Scientist: The target is an acylphosphatase from Bacillota: MNFFKKFQTKYPKNPISATTEPLPIGDEVRMHYRFTGLVQGVGFRVEMWRRAMNMKLTGWVKNNFDGSVDAELQGPRQRIEKLIQQMHEIPRIHIETMDCQEIPLQEESEFELLNY

The starting minibinder is: MTLEEIRKELFILNNKIEDFFTMKYRPGRYNEEGQEILDKLNSMTDEERERYLEEDLEKEQPEWYKLYKKLKAEEEAAEKAAQ

Here is the predicted structure of the unmutated complex.
Amino acid sequence: MNFFKKFQTKYPKNPISATTEPLPIGDEVRMHYRFTGLVQGVGFRVEMWRRAMNMKLTGWVKNNFDGSVDAELQGPRQRIEKLIQQMHEIPRIHIETMDCQEIPLQEESEFELLNY
Amino acid sequence: MTLEEIRKELFILNNKIEDFFTMKYRPGRYNEEGQEILDKLNSMTDEERERYLEEDLEKEQPEWYKLYKKLKAEEEAAEKAAQ
């Protein structure tokens, strides 16, 4: 399937909120996720990156050659869970499976978009 | 190039194109012009939108577009030869 046919956009008219609600506070955790489904070619990495920046989470996200997406998110658990909930709500993204596991914390100051 | 090599190159290029479009064509919390563009895209048929995005890449990232078309043609030829 050609790229432009897959990148069909039905963007919601409302912007992604820079929420005015206080960000949840709590002990930091680090989570690894693997997503399958319609998760590549639909803006998944940028949408996660933007939300991670807004919620002050660190980590990274990358497309895998097999069509899945891996991500690591570090910060307060409630923020990570909120970000994941928001990812499921993006209309052009369709997550069929999501495996997750807690992993050791890392020294890290940003959230990275990885290209490969 | 082998089929596998072509597909790896397309994978890398497609990731760049995806990021370009997602940064450009998203609901912008700070960009009213972005909202107008999204309204236009959402009013199109799927075929119109596909063509619009292809023309936009050709205009804004012509070297990526040329490479994309070349690699897609090579992929199709390699897939046919393998049947």

Colleague: All structures and outcomes here are computed predictions, untested by experiment.

Scientist: How does the binder change Asp19Val look for binding?

Colleague: Promising: predicted binding improves. Asp19, on the first helix, forms a salt bridge with target Arg45 and touches Val46. Valine gives up the bridge but nestles against target Val46 and Leu113, suggesting that this spot suits a compact nonpolar group. Val19 joins the parent sequence.

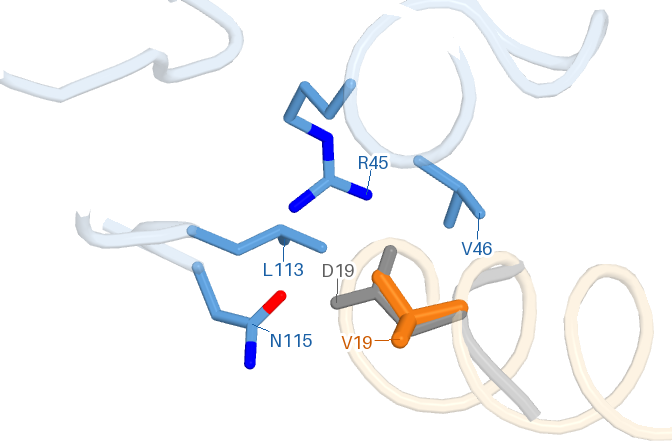
Asp19Val beside target Arg45, Val46 and Leu113, with the old side chain gray, the new orange and target residues blue. The close-ups each come from a single predicted structure, whose polar contacts are dashed; some don't hold up in repeat predictions, and the text doesn't count them.

Scientist: Is Asn15Glu with Asn42Tyr a gain or a loss?

Colleague: A large predicted loss, so the parent sequence stays. On the first helix, Asn15 hydrogen-bonds with target Arg45, Asn63 and Asn115, while the second helix's Asn42 only grazes the target. Disturbing the Asn15 network is the likelier cause, but the variant cannot be placed reliably.

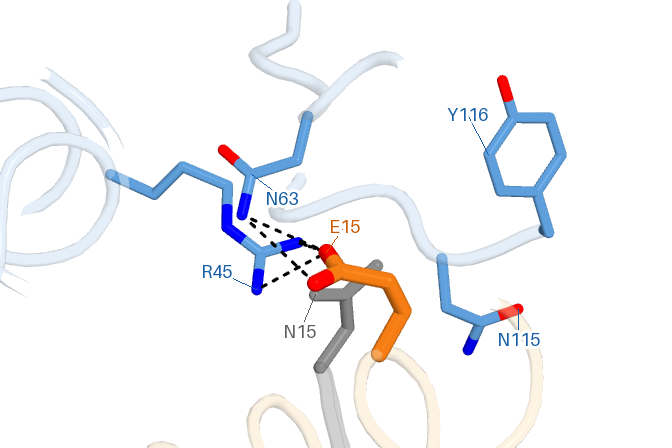
Asn15Glu among target Arg45, Asn63 and Asn115.

Scientist: Val19Tyr with Gln35Tyr binds about as well as the parent sequence. True or false?

Colleague: False; it is predicted to bind far worse and is dropped. Position 35, on the second helix, touches target Lys13 either way. Tyr19 leaves target Val46 and Leu113 for Tyr116, perhaps because the ring is too bulky for valine's niche.

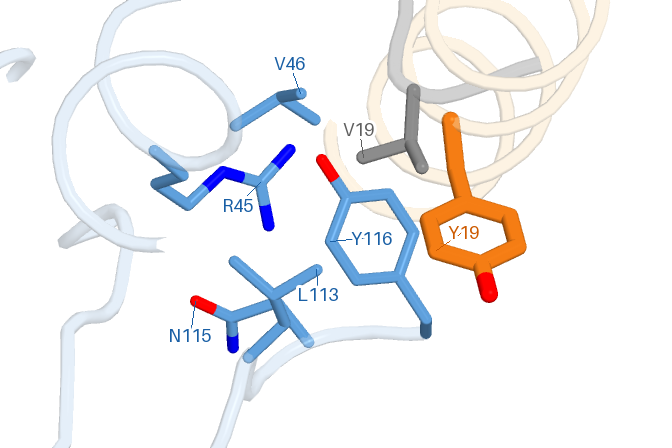
Val19Tyr near target Val46, Leu113 and Tyr116.

Scientist: Does Asn14Tyr with Glu18Asn make a stronger or weaker binder?

Colleague: Much weaker, in the prediction, so neither is kept. On the first helix, Asn14 touches target Phe3, while Glu18 pairs with target Arg45 and hydrogen-bonds to Asn63 and the backbone of Gly41, Val42 and Gly43. Shorter, neutral asparagine probably cannot do all that, though there is no trustworthy variant complex to inspect.

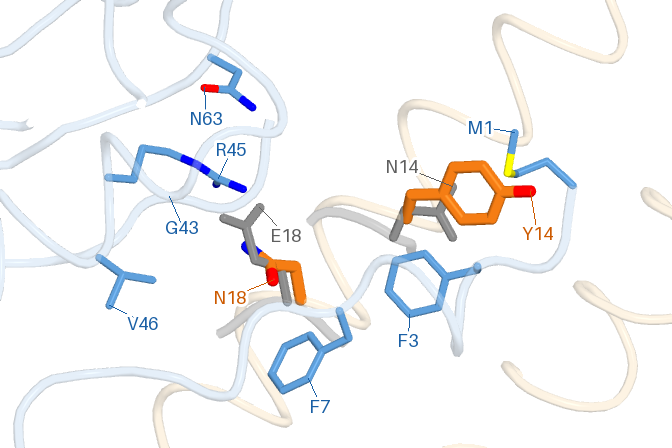
Asn14Tyr and Glu18Asn with target Phe3, Gly43, Arg45 and Asn63.

Scientist: Would Ile17Met with Arg26Leu hurt binding?

Colleague: No, it is predicted to help, and both enter the parent sequence. Met17 touches target Phe3 as isoleucine does. In the binder's loop, Arg26 lies near target Arg50, whereas leucine meets target Phe7, Thr9 and Tyr11. Trading charge repulsion for packing plausibly helps, although neither change is tested alone.

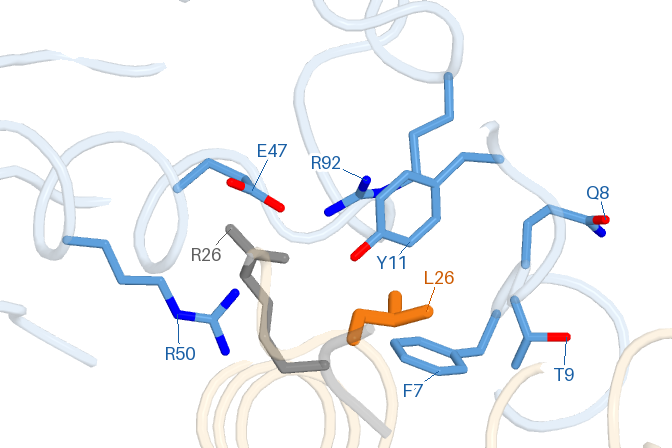
Arg26Leu with target Phe7, Thr9, Tyr11 and Arg50.

Scientist: How does Arg7Tyr with Phe11Asn look?

Colleague: Poor; predicted binding deteriorates sharply, and both are discarded. On the first helix, Arg7 merely brushes target Phe65, but Phe11 lies across target Asn63, Asn64 and Phe65. Losing that ring may be the problem, though the variant's placement is uncertain.

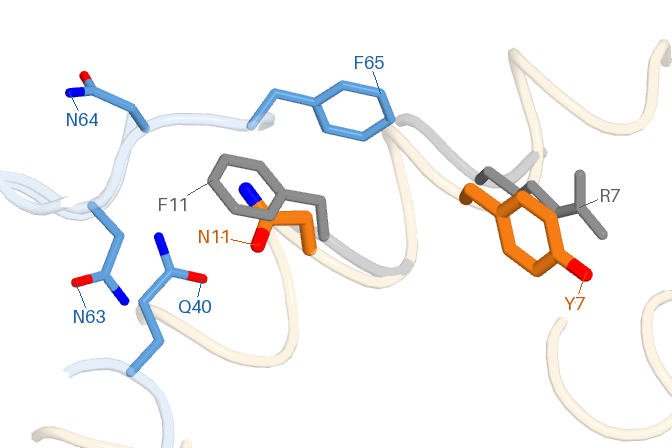
Arg7Tyr and Phe11Asn, overlaid on the parent's pose, near target Asn63, Asn64 and Phe65.

Scientist: Is Phe11Thr with Lys16Gln a gain or a loss?

Colleague: A heavy modelled loss, so neither stays. Position 16 still touches target Asn115, but Thr11 reaches only target Phe65, and binder Asn15 loses some packing too. Threonine seems too small to replace the ring.

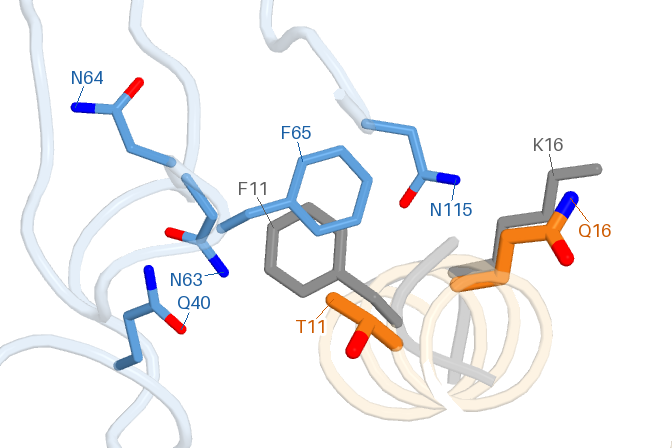
Phe11Thr and Lys16Gln with target Asn63, Phe65 and Asn115.

Scientist: Leu57Val leaves binding about equal. True or false?

Colleague: True, as predicted. Either side chain on the third helix rests against target Phe4, so the smaller one apparently suffices. The parent sequence keeps leucine.

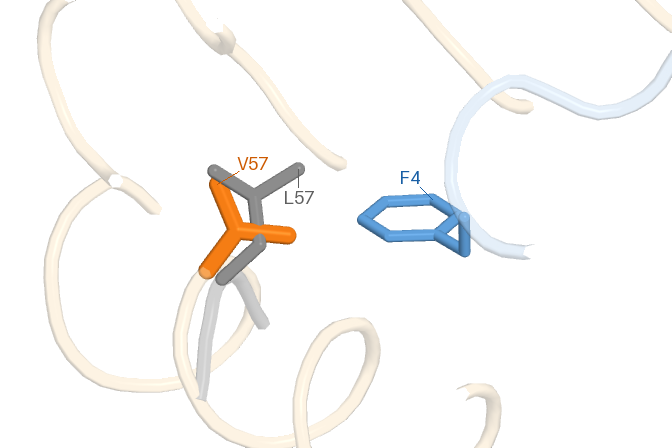
Leu57Val beside target Phe4.

Scientist: Is Lys16Asn with Glu18Ala stronger or weaker than the parent sequence?

Colleague: Weaker, by prediction, and it is set aside. Asn16 keeps its contact with target Asn115 and adds a hydrogen bond to the Tyr116 backbone. Ala18 touches target Phe3 and Phe7 but loses glutamate's whole polar network, which probably outweighs that addition.

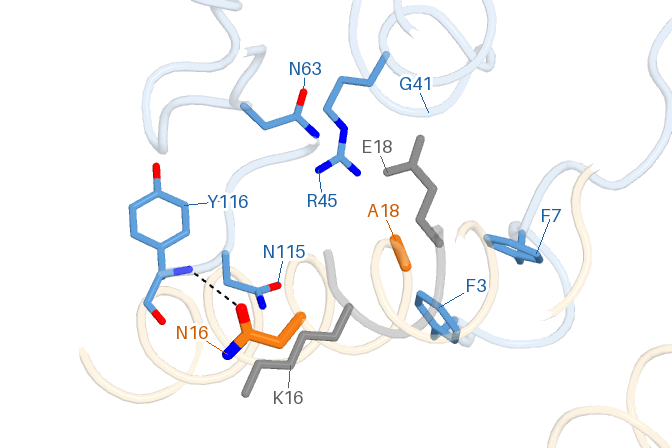
Lys16Asn and Glu18Ala with target Phe3, Arg45, Asn115 and Tyr116.

Scientist: Would Phe11Tyr hurt binding?

Colleague: Yes, it's predicted to hurt, so phenylalanine remains. Tyrosine adds hydrogen bonds to the backbone of target Asn63, Asn64 and Phe65. However, binder Glu18 loses its bond to target Asn63, and binder Asn15 its packing against target Asn115. Accommodating the hydroxyl may unsettle these neighbours, so new hydrogen bonds need not mean a net gain.

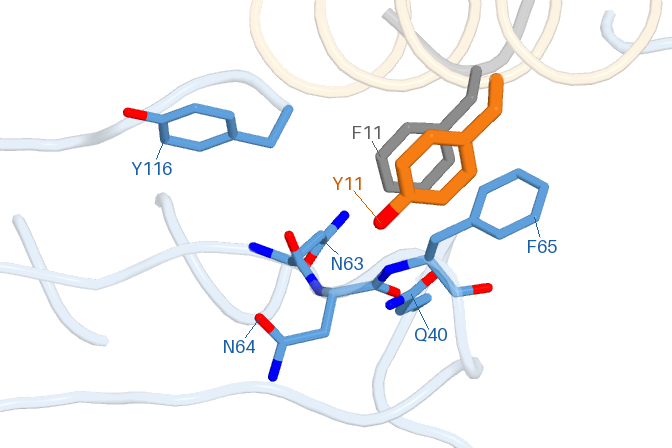
Phe11Tyr beside target Asn63, Asn64, Phe65 and Tyr116.

Scientist: How does Phe21Leu look?

Colleague: Poor; computed binding deteriorates, and Phe21 stays. From the first helix, its ring meets target Phe3, Phe4 and Phe7. Leucine loses Phe4, suggesting that this aromatic cluster prefers a broad ring to a smaller nonpolar group.

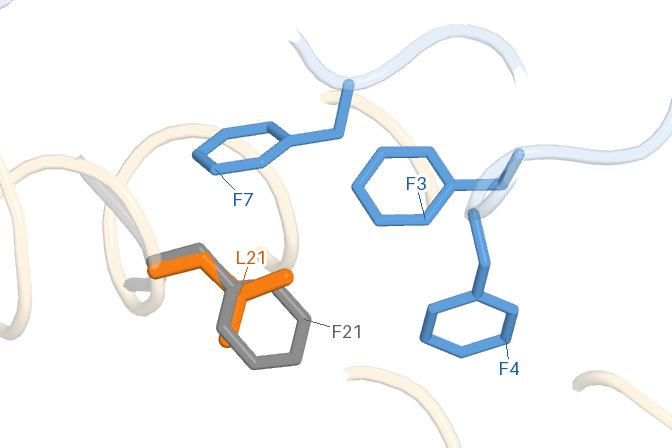
Phe21Leu among target Phe3, Phe4 and Phe7.

Scientist: Is Asn14Gln with Asp39Tyr a gain or a loss?

Colleague: A wash in the prediction, so neither is adopted. Gln14 preserves the contact with target Phe3. On the second helix, position 39 swaps a salt bridge with target Lys13 for packing against it, so that bridge appears replaceable.

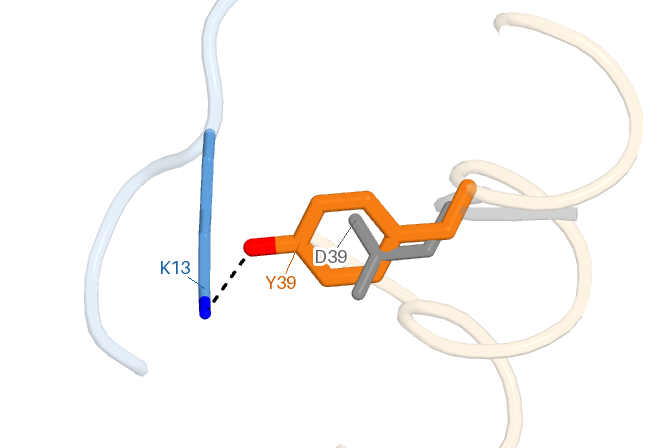
Asp39Tyr beside target Lys13.

Scientist: Val19Asp with Thr22Ile matches the parent sequence. True or false?

Colleague: False; expected binding is far worse, and both are rejected. Asp19 regains the bridge to target Arg45 but abandons Val46 and Leu113. Ile22, on the first helix, keeps target Val46 and trades Gly43 for Phe7 and Tyr11, while binder Glu18 loses contacts with target Gly43 and Asn63. This fits the earlier preference for valine, though isoleucine may share the blame.

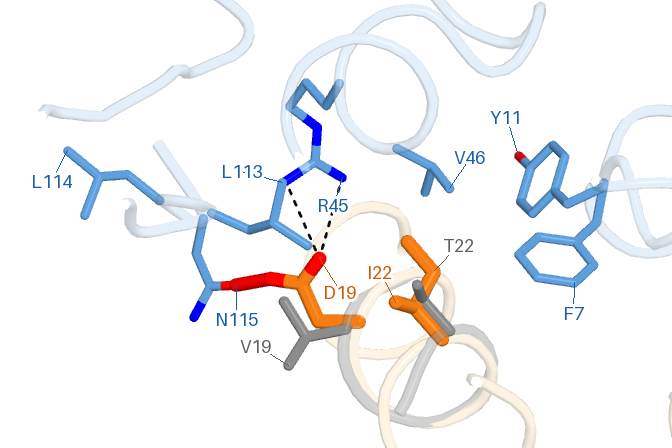
Val19Asp and Thr22Ile, with the parent overlaid on the new pose, near target Phe7, Arg45 and Val46.

Scientist: Is Arg29Ser with Ser43Ala stronger or weaker?

Colleague: Stronger, as modelled, and both join the parent sequence. Neither original residue holds a steady target contact. In the loop, Ser29 just skims target Ile16, and Ala43 on the second helix makes no lasting contact. Binder Met17 gains target Phe4, but the contacts do not clearly explain this step.

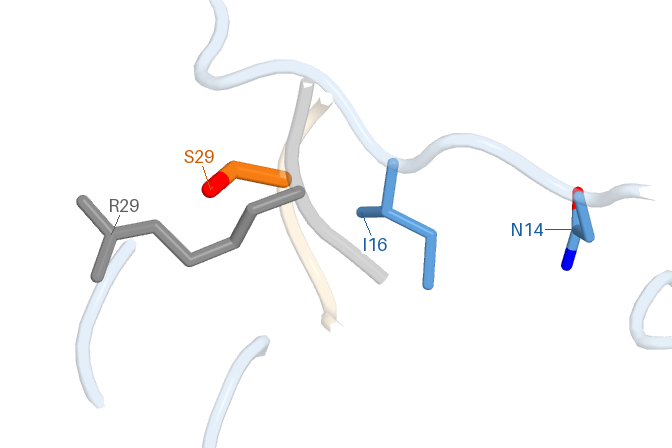
Arg29Ser near target Asn14 and Ile16.

Scientist: Would Asn42Glu with Leu53Tyr hurt?

Colleague: No real effect is predicted, and the parent sequence stands. Glu42 loses the hydrogen bonds asparagine now makes with target Thr9 and Lys10. On the third helix, where Leu53 hardly reaches the target, tyrosine meets target Phe7 and hydrogen-bonds to Thr9. The loss and gain may cancel.

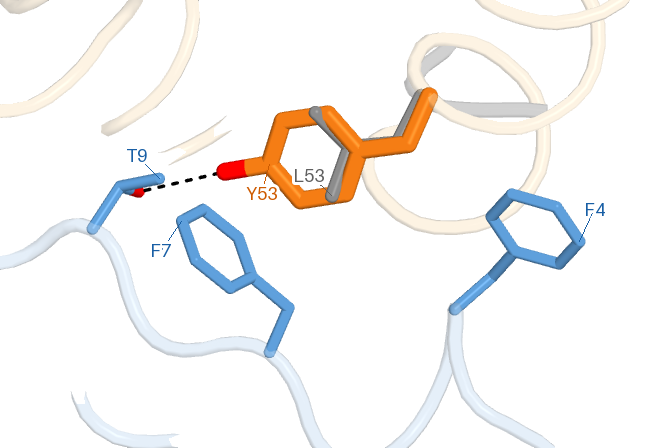
Leu53Tyr with target Phe4, Phe7 and Thr9.

Scientist: How does Glu18Gln with Ser29Tyr look?

Colleague: Very poor; predicted binding falls steeply, so neither is retained. The binder shifts, with Tyr29 hydrogen-bonding to the backbone of target Thr9 and Tyr11. Gln18 loses the polar network, touching only target Phe3 and Phe7. Since glutamine is about glutamate's size, charge probably matters, although tyrosine could also drive the shift.

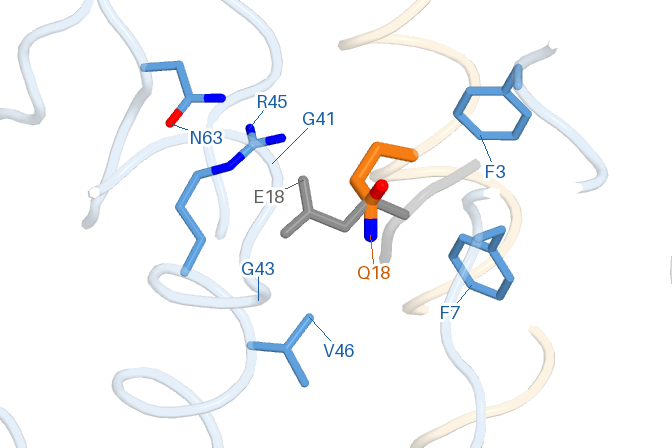
Glu18Gln with target Phe3, Gly41, Gly43 and Arg45.

Scientist: Is Asn15Thr with Glu18Asn a gain or a loss?

Colleague: A large computed loss, and both are dropped. No dependable arrangement emerges for the variant. Both original residues bond with target Arg45 and Asn63, so the pair probably dismantles the interface's polar centre.

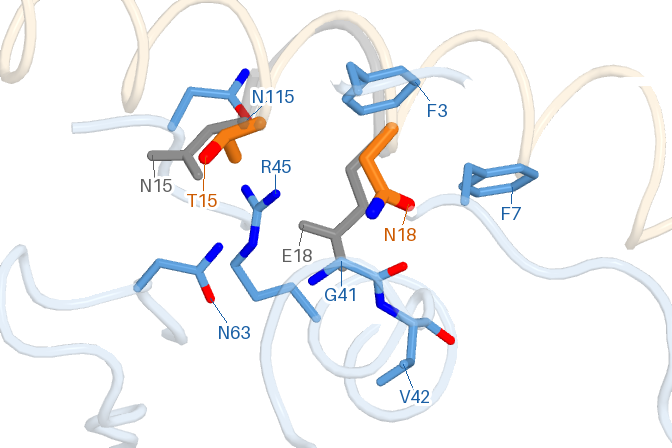
Asn15Thr and Glu18Asn, overlaid on the parent's pose, near target Gly41, Arg45 and Asn63.

Scientist: Phe11Asp binds about as well as the parent sequence. True or false?

Colleague: False; it is predicted to bind far worse, so Phe11 stays. Aspartate hydrogen-bonds to target Tyr116 but forfeits the packing against Asn63, Asn64 and Phe65. A small charged group seems a poor substitute for the ring's surface.

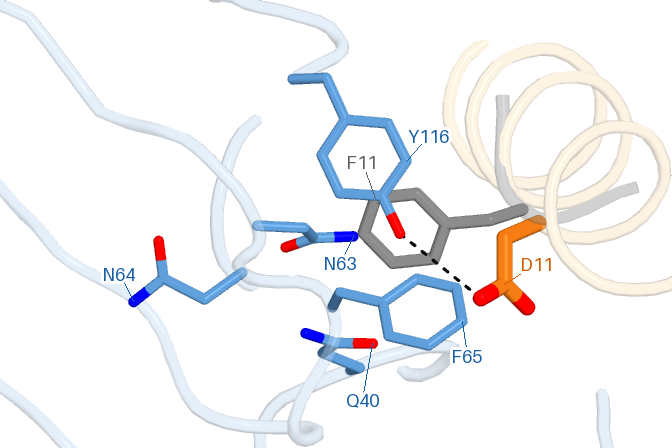
Phe11Asp with target Asn63, Asn64, Phe65 and Tyr116.

Scientist: Which design comes out best overall?

Colleague: The one carrying Ile17Met, Asp19Val, Arg26Leu, Arg29Ser and Ser43Ala, predicted to bind far better than the start: MTLEEIRKELFILNNKMEVFFTMKYLPGSYNEEGQEILDKLNAMTDEERERYLEEDLEKEQPEWYKLYKKLKAEEEAAEKAAQ

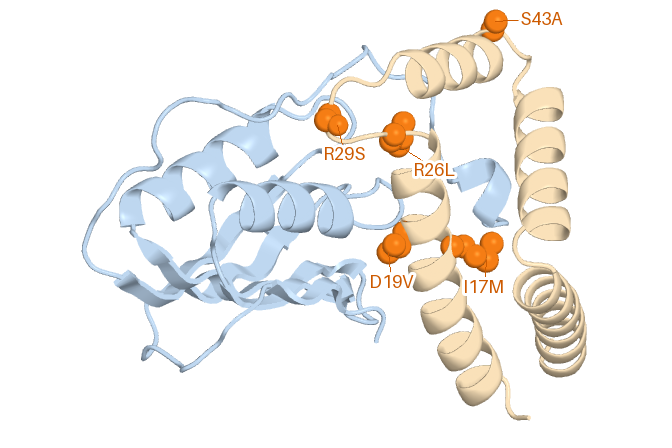
The final complex, with the target pale blue, the binder pale orange and changed side chains as orange spheres.

Scientist: What does this target want from a binder?

Colleague: The predictions favor a first helix with a polar centre surrounded by nonpolar packing. At the centre, binder Glu18 offers a carboxylate to target Arg45 and the Gly41 to Gly43 backbone, and binder Asn15 bonds with target Asn63 and Asn115, though the evidence for both comes from paired changes.

Around them, single changes favor phenylalanine at binder position 11 against target Asn63 to Phe65, phenylalanine at 21 against target Phe3, Phe4 and Phe7, and compact valine at 19 against target Val46 and Leu113. Binder Met17 with Leu26, and Ser29 with Ala43, are favored as pairs, while positions 14, 39 and 57 tolerate some variation.

The predictions argue against shrinking either phenylalanine, adding a hydroxyl at 11, neutralizing 18, or putting aspartate or a bulky ring at 19, and probably against positive charge beside target Arg50. An added hydrogen bond or salt bridge does not appear to pay when it disrupts these central contacts.